# Reshaping a nanobody's interface with a bacterial carbohydrate-binding domain-containing protein

We begin with a nanobody that sat against its target, a bacterial carbohydrate-binding domain-containing protein, using all three CDR loops and part of its framework.

The target sequence: MAIDGRLNEKAWKQAAWTDAFVDIEGDKKPLPLQETRVKMLWDNQYLYIAAQIEEEHIWAYQDQKDQIVYLENDFEVFIDPDGDTENYYELEINAINNTFDLFLPKTYRKGGRAQLKWDIKGLKSAVSVDGTVNDAKDKDKRWIVEIAIPFASLATEDVQPVMPADGSEWRINFSRVNWQHEVGQDGRYSRKRNTKTGKIIPEYNWVWSPQGIINMHYPEYWGKLLFRDESAGKAR

The starting nanobody: QLQLVESGGGLVQAGGSMRLSCAASGTITDYLMGWHRQAPGKQRELVAKIYDDDTSYDDSVKGRFTISRDNTKNTVYLQMNSLKVEDTAVYYCAATLLQYYSDAYWGQGTQVTVSS

Predicted complex (target, then binder):
């Protein structure tokens, strides 16, 4: 499977898209203005994730290693391989393929603390853009994220990897952070500010499985990924 | 709402040392704390960050700058050694929570000027 940000392989064409993302607060908020959908596949080594992200203005300036990519528009993956709401993993990626990852032994609200030294060993990622990055003069269409996560990489010194088999079920969720933008006189994008208060207008949080509150760290409300031999992994 | 106040900036000769401090109005234990800088005509750039015991540095300062924190004093430090004229900038302290998608809290900055 080539990880090049293009979803033209036969296996990808046969994989089903998820339903479109919704607001993190569910039906308390309007449907997202821009669609996001995910496909998943697996083999004996990798979980494959593809995201199609409609976005009329694609911008990303966060290109330094270890930057916090959700301070701009990003796509995020949350994985709990045994579904016990503990020992779970987070990956963030932006439109220029900059990544940020962490491991959590338990949720922050239960006293957990992120382990930023943890890294997805052997991660493959690519982003393709239908449009232009950082050019405010045009209207873009979408960006496509393609990710391969080695099952063996979802482990720490204290946590063994959970290798899926036919009938395995994981907890998983996806999030898209989307900031309203403005364009300066220099042509650069930035997050839009409220003209009365000067504060950054809060982000949209568009997700596959709604959480009911603005917080992804409720694995209890993530979706479920069922692994089946006769087909690509199904998200429910 | 966390307030951050930087101090310790000023004028220093190239090759010299300087220590910046960032005092927070509240507990910083759960925050990813960082130092950024902005030189005239340039974009603000990340210099160093710290979360728990994990530190990370931009390549341009690696080996010369050290970030540290004292959670009992709610203070973050940047020790800057072997200073170069290129290090001249306004230095900003930042605090970010990893568990929520909130804007970072920023200080107002402290000027560092390195003369040849």
């Amino acid at each position: 499977m080539a990880i090049d940000g293009r979803l033209n392989e036969k296996a990808w064409k046969q994989a089903a898209w998820t339903d479109a993302f919704v607001d993190i607060e569910g039906d308390k908020k309007p449907l997202p203005l821009q669609e996001t959908r995910v496909k998943m596949l697996w083999d004996n080594q990798y979980l494959y994730i593809a995201a199609q992200i409609e976005e009329e203005h694609i911008w990303a300036y966060q290109d330094q290693k270890d930057q916090i990519v959700y301070l701009e528009n990003d796509f995020e993956v949350f994985i709990d391989p045994d579904g016990d709401t503990e020992n779970y993993y987070e990956l963030e990626i932006n439109a220029i393929n900059n990544t940020f990852d962490l491991f959590l032994p338990k949720t922050y609200r239960k006293g957990g603390r992120a382990q930023l030294k943890w890294d997805i060993k052997g991660l493959k990622s690519a982003v393709s853009v239908d449009g232009t990055v950082n050019d405010a003069k045009d209207k873009d269409k979408r960006w496509i994220v393609e990710i391969a996560i080695p099952f063996a990489s979802l482990a720490t010194e204290d946590v063994q990897p959970v290798m899926p088999a036919d009938g395995s079920e994981w907890r998983i969720n996806f999030s898209r952070v989307n900031w309203q933008h403005e364009v300066g006189q220099d042509g650069r994008y930035s997050r839009k500010r409220n003209t009365k208060t000067g504060k950054i207008i809060p982000e949209y949080n568009w997700v596959w499985s709604p959480q009911g509150i603005i917080n992804m760290h409720y694995p209890e409300y993530w979706g479920k990924l069922l692994f089946r031999d006769e087909s690509a992994g199904k998200a429910r | 709402q966390l307030q951050l106040v930087e101090s310790g900036g000023g004028l220093v000769q190239a090759g010299g040392s300087m220590r910046l401090s960032c005092a927070a109005s509240g507990t910083i234990t759960d925050y990813l704390m960082g130092w950024h800088r902005q030189a005239p005509g340039k974009q603000r750039e990340l210099v160093a960050k710290i979360y728990d015991d994990d530190t990370s540095y931009d390549d341009s300062v690696k080996g010369r700058f050290t970030i540290s924190r004292d959670n009992t004093k709610n203070t973050v430090y940047l020790q800057m050694n072997s200073l170069k004229v290129e290090d001249t900038a306004v230095y900003y302290c930042a605090a970010t929570l990893l568990q929520y998608y909130s804007d970072a809290y920023w200080g107002q900055g402290t000027q560092v000027t390195v003369s040849s």

Every structure and binding effect here was computed, not measured. Numbering runs sequentially along each chain, without an antibody scheme.

In the binder's CDR1, Asp30 formed a salt bridge with target Arg113. CDR2 lay against two target loops, around Asp66 and Leu116. From CDR3, Tyr101 reached the target's strands, and Asp103 paired with target Arg191.

## 1. Glutamine 99 to alanine

With glutamine 99 to alanine, in CDR3, predicted affinity was essentially unaltered. Both side chains rested against target Tyr108, which binder Leu98 now touched too, so the amide seemed dispensable. The starting design remained the best so far.

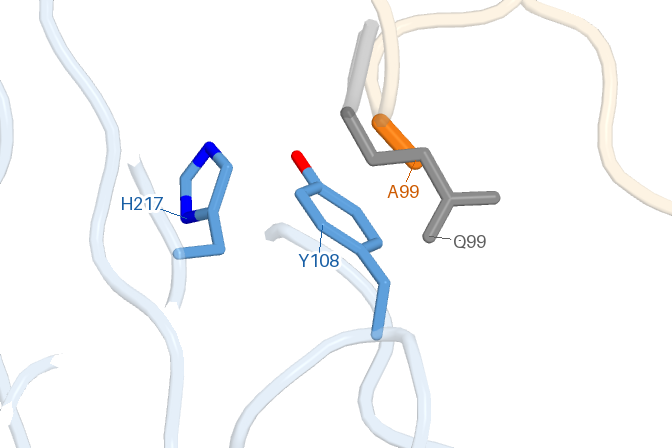
Glutamine 99 to alanine beside target Tyr108 and His217, with the old side chain gray, the new one orange and target residues blue. Dashes in these pictures mark polar contacts in a single prediction; the text follows the consensus of the predictions, so the two can differ.

## 2. Tyrosine 101 to proline

When the binder carried tyrosine 101 to proline, its affinity was predicted to fall. The tyrosine had contacted target Tyr70, Glu76, Val177, Glu203 and Asn205, hydrogen bonding to Glu76. The proline design could not be placed reliably and was dropped. Proline probably lacked the reach and hydrogen bond donor for this site, and may have distorted CDR3.

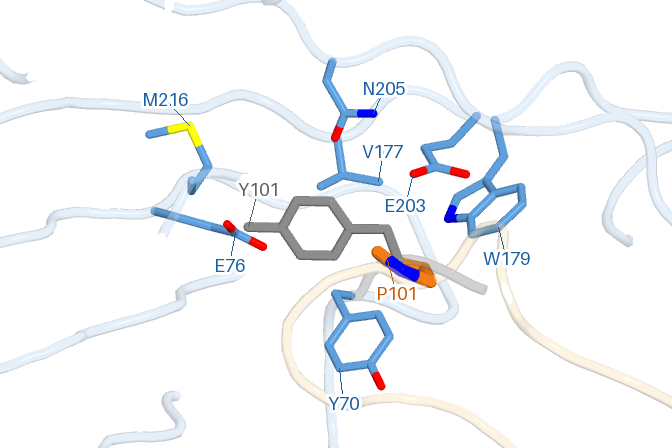
Tyrosine 101 to proline, with target residues including Tyr70, Glu76 and Val177.

## 3. Aspartate 54 to glutamine

Binding after aspartate 54 to glutamine improved, by prediction. This CDR2 aspartate had touched target Lys117 and hydrogen bonded to its backbone. Glutamine instead bonded to the backbones of target Ala114 and Leu116 and leaned on Gln115.

Its longer side chain can both donate and accept hydrogen bonds, which plausibly suited this loop. Although binder Asp52 lost its salt bridge to target Arg113, this became the best design so far.

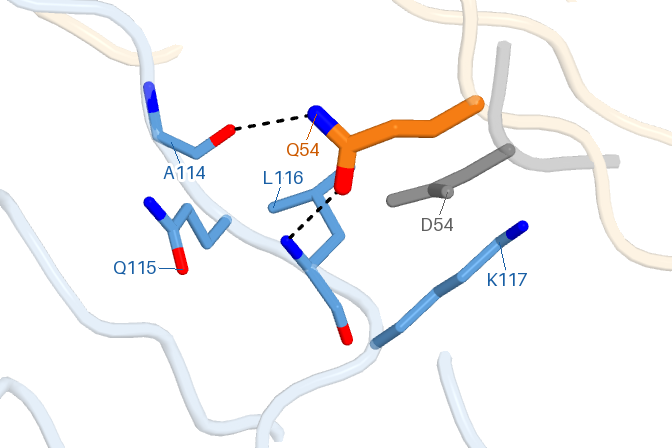
Aspartate 54 to glutamine along target Ala114, Gln115, Leu116 and Lys117.

## 4. Glutamine 54 to threonine

For glutamine 54 to threonine, the affinity prediction pointed down. Threonine touched target Lys117 but made neither backbone hydrogen bond, presumably being too short. The nanobody also shifted, losing the bonds from its Leu46 and Asp58 to target Gln64. Gln54 stayed.

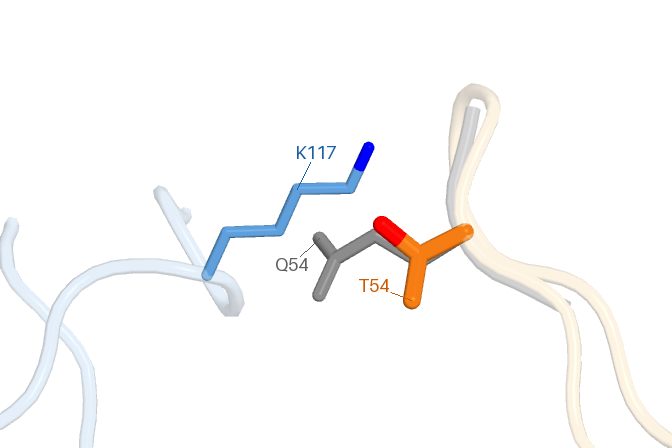
Glutamine 54 to threonine near target Lys117, with the old binder overlaid on the new pose.

## 5. Glutamine 99 to alanine, alongside Gln54

With glutamine 99 to alanine, now in the Gln54 design, the modelled grip neither tightened nor loosened appreciably. Alanine again kept the contact with target Tyr108, suggesting that a small side chain sufficed. The replacement was not carried forward.

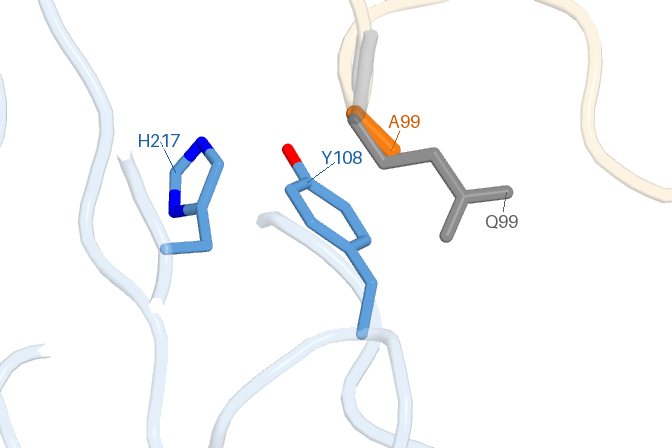
Glutamine 99 to alanine beside target Tyr108 and His217.

## 6. Glutamine 99 to phenylalanine

Where glutamine 99 to phenylalanine was made, predicted affinity slipped. The ring still met target Tyr108, but neighbouring binder Tyr100 lost its backbone hydrogen bond to target Tyr70. A rigid ring may have disturbed a stretch of CDR3 where glutamine and alanine both fitted. Gln99 was retained.

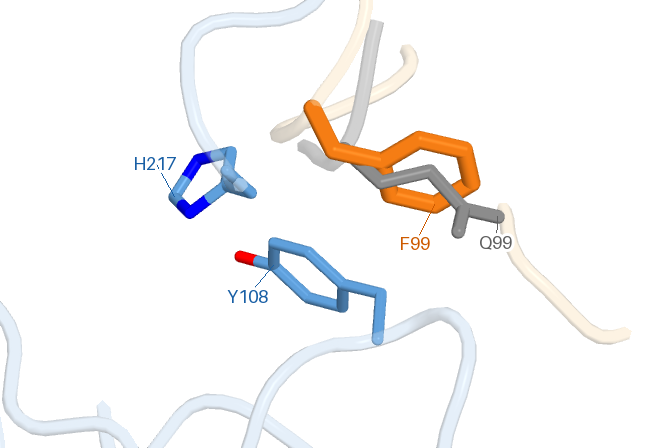
Glutamine 99 to phenylalanine beside target Tyr108 and His217.

## 7. Tyrosine 100 to methionine

Computed affinity for tyrosine 100 to methionine was about the same. The tyrosine had rested on target Asn215 and made a backbone hydrogen bond to target Tyr70, whereas methionine only grazed these and target Ile214. The ring thus seemed to add little, and losing that bond probably did not by itself explain the previous result. The best design so far kept Tyr100.

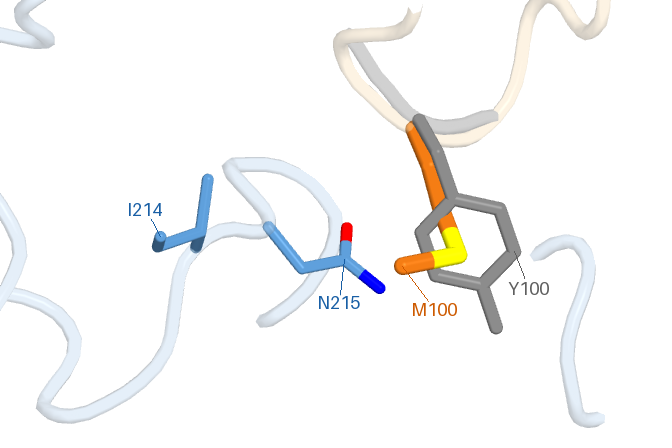
Tyrosine 100 to methionine near target Ile214 and Asn215.

## 8. Glutamine 54 to histidine

When the binder carried glutamine 54 to histidine, its predicted affinity fell sharply. Histidine lay against target Asp66 and Leu116 without glutamine's backbone hydrogen bonds. The nanobody shifted, and a new salt bridge from its Asp53 to target Lys117 did not compensate. Polarity alone was apparently insufficient without glutamine's geometry, and Gln54 remained.

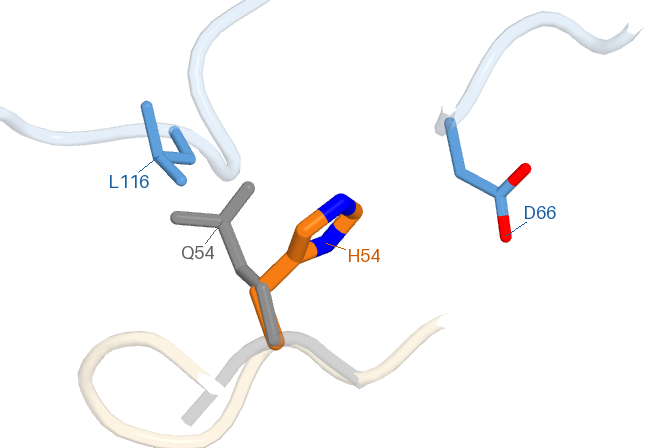
Glutamine 54 to histidine near target Asp66 and Leu116, with the old binder overlaid on the new pose.

## 9. Aspartate 30 to tryptophan

Binding after aspartate 30 to tryptophan was reduced, in the model. CDR1 traded its salt bridge with target Arg113 for packing against the same arginine, while binder Leu98 lost touch with target Phe100. The new packing seemingly did not repay these losses, and Asp30 stayed.

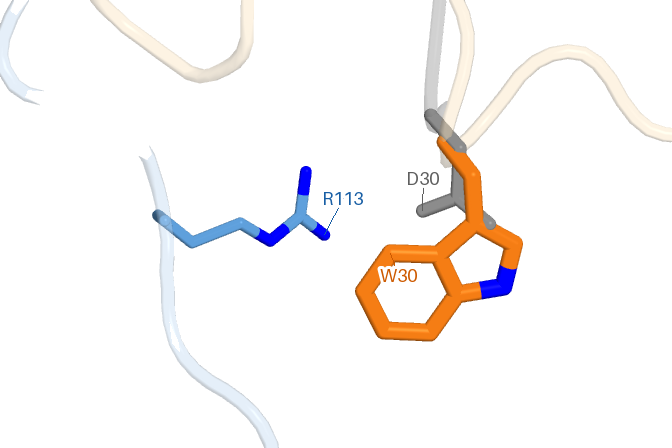
Aspartate 30 to tryptophan beside target Arg113.

## 10. Leucine 97 to phenylalanine and tyrosine 101 to aspartate

For leucine 97 to phenylalanine with tyrosine 101 to aspartate, the affinity prediction pointed steeply down. Binder Leu97 had made a backbone hydrogen bond to target Tyr70, and binder Tyr101 had bonded to target Glu76. Now no dependable pose emerged. An aspartate near that glutamate might be repelled, but the two replacements cannot be separated here. Neither was kept.

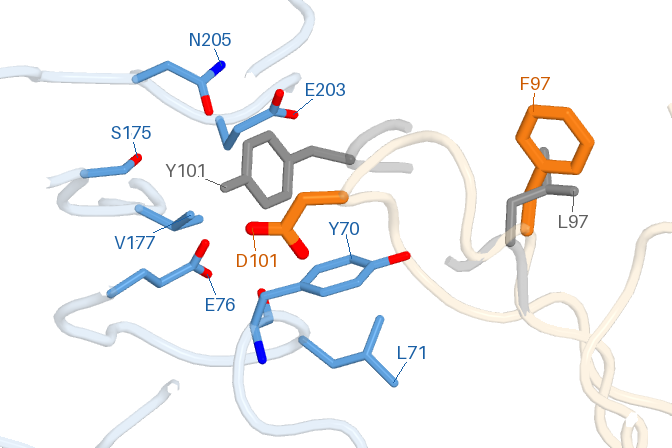
Leucine 97 to phenylalanine and tyrosine 101 to aspartate, overlaid on the earlier pose near target Tyr70, Leu71, Glu76 and Glu203.

## 11. Aspartate 30 to tryptophan and glutamine 54 to tryptophan

With aspartate 30 to tryptophan and glutamine 54 to tryptophan, the predicted grip loosened. Binder Trp30 again swapped a salt bridge for packing on target Arg113. Binder Trp54 spread across target Asp66, Phe100, Leu116 and Lys117, but the two backbone hydrogen bonds vanished and the nanobody moved. Bulk appeared a poor substitute for those polar contacts, though Trp30 had already been unfavorable alone. Both were set aside.

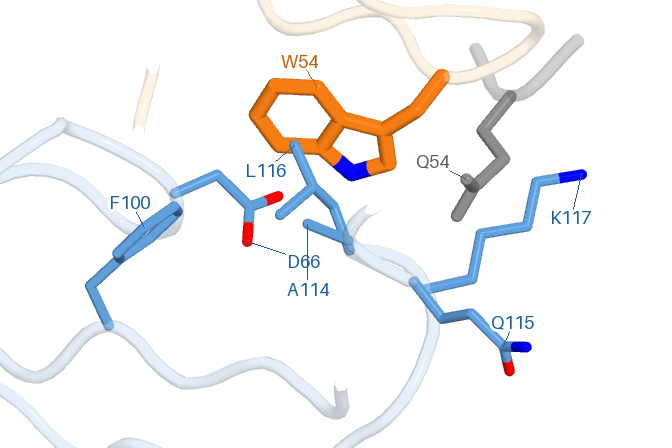
Glutamine 54 to tryptophan among target Asp66, Phe100 and Ala114 through Lys117.

## 12. Aspartate 52 to tyrosine and threonine 96 to phenylalanine

Where aspartate 52 to tyrosine and threonine 96 to phenylalanine were made together, computed affinity climbed. In CDR2, Asp52 had scarcely reached target Arg113, whereas tyrosine lay against it. In CDR3, Thr96 had touched target Ile68, and phenylalanine added target Tyr70.

Aromatic rings suit both arginine's flat guanidinium group and hydrophobic surfaces, so either replacement could have helped. The gain came despite binder Asp30 losing its salt bridge to target Arg113. Both replacements entered the best design so far.

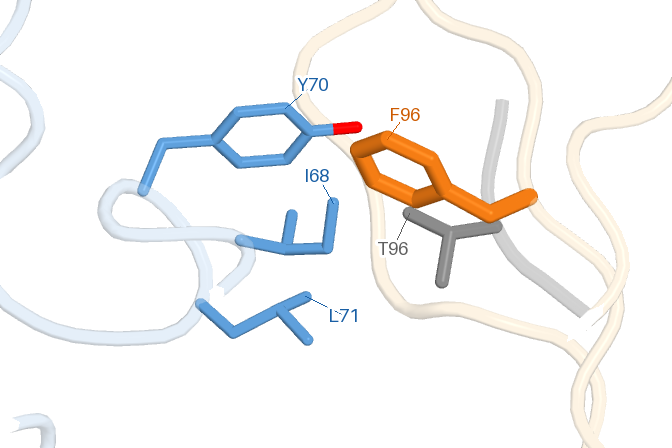
Threonine 96 to phenylalanine beside target Ile68, Tyr70 and Leu71.

## 13. Tyrosine 101 to lysine

Predicted affinity for tyrosine 101 to lysine improved. Lysine kept the packing against target Tyr70, Glu76 and Val177, while giving up Glu203, Asn205 and Met216. In place of tyrosine's hydrogen bond, it formed salt bridges with target Glu76, Glu90 and Glu92.

Think of lysine as a hydrocarbon arm with a positive tip. The arm probably did part of the ring's job, while the tip complemented the glutamates clustered on the target's strands. Lys101 was carried forward.

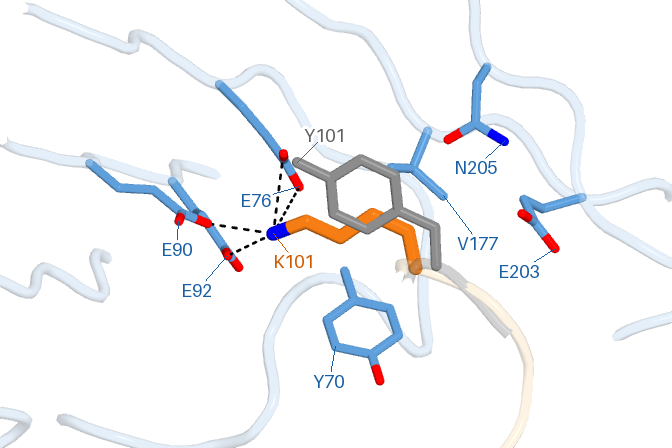
Tyrosine 101 to lysine, with target residues including Tyr70, Glu76, Glu90 and Glu92.

## 14. Leucine 97 to asparagine

When the binder carried leucine 97 to asparagine, its affinity was expected to hold roughly steady. The leucine by now had no consistent target contact, and asparagine restored a backbone hydrogen bond to target Tyr70. Binder Leu98, however, came away from target Leu116, so gains and losses may have cancelled. Leu97 stayed.

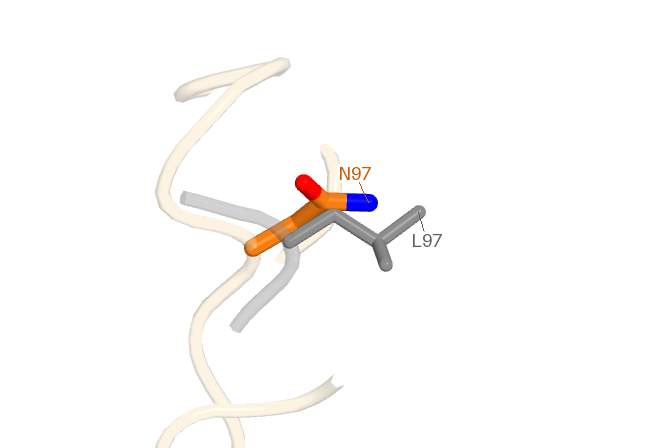
Leucine 97 to asparagine, with no target residue near enough to draw.

## 15. Threonine 55 to isoleucine and serine 102 to glycine

Binding after threonine 55 to isoleucine and serine 102 to glycine was little changed, as modelled. In CDR2, position 55 went from brushing target Lys117 to making a backbone hydrogen bond with it. In CDR3, position 102 lost its backbone bond to target Tyr70. The trade may have been even, and neither replacement was kept.

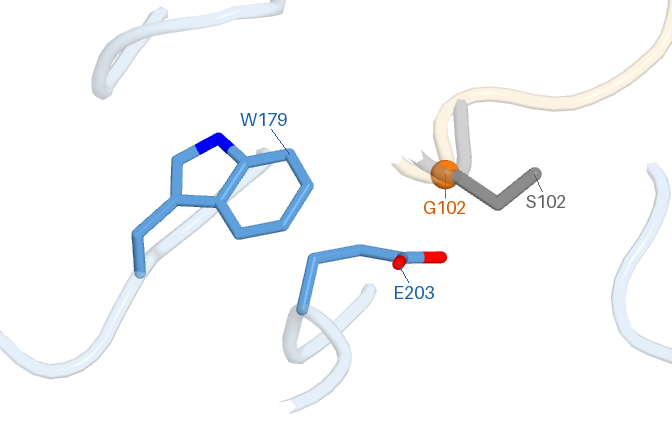
Serine 102 to glycine near target Trp179 and Glu203.

## What this target wants from a binder

The best design overall was design 13, predicted to bind far better than the start. It carried aspartate 54 to glutamine, aspartate 52 to tyrosine, threonine 96 to phenylalanine and tyrosine 101 to lysine.

Its sequence: QLQLVESGGGLVQAGGSMRLSCAASGTITDYLMGWHRQAPGKQRELVAKIYYDQTSYDDSVKGRFTISRDNTKNTVYLQMNSLKVEDTAVYYCAAFLLQYKSDAYWGQGTQVTVSS

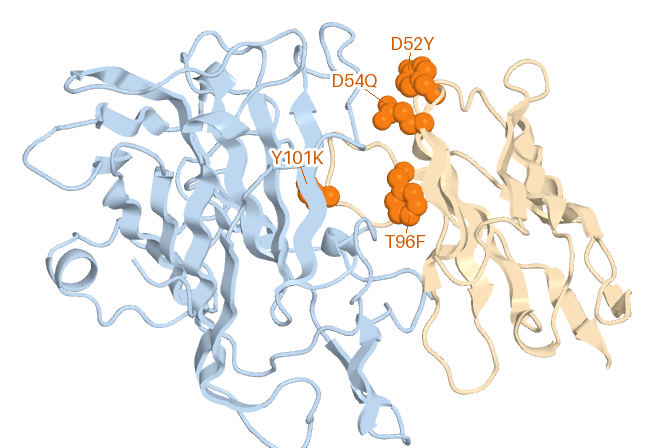
The final complex, with the target pale blue, the binder pale orange and side chains that differ from the start as orange spheres.

The predictions favored a long, positive side chain at binder position 101, facing target Glu76, Glu90 and Glu92, and glutamine at 54, bonding to the backbone of target Ala114 and Leu116. They also favored aromatic rings at binder positions 52 and 96, tested only together. In the confidently modelled final interface, the first met target Arg113 and the second target Ile68 and Leu71. Binder Tyr51, Leu98 and Asp103 supplied further contacts but were never varied.

The binder tolerated asparagine at 97, alanine at 99 and methionine at 100. The predictions argued against proline at 101, aspartate there combined with phenylalanine at 97, phenylalanine at 99, tryptophan at 30, and every alternative tried to glutamine at 54. Added bulk seemed useful where it extended packing, and costly where it took the place of a well-matched polar side chain.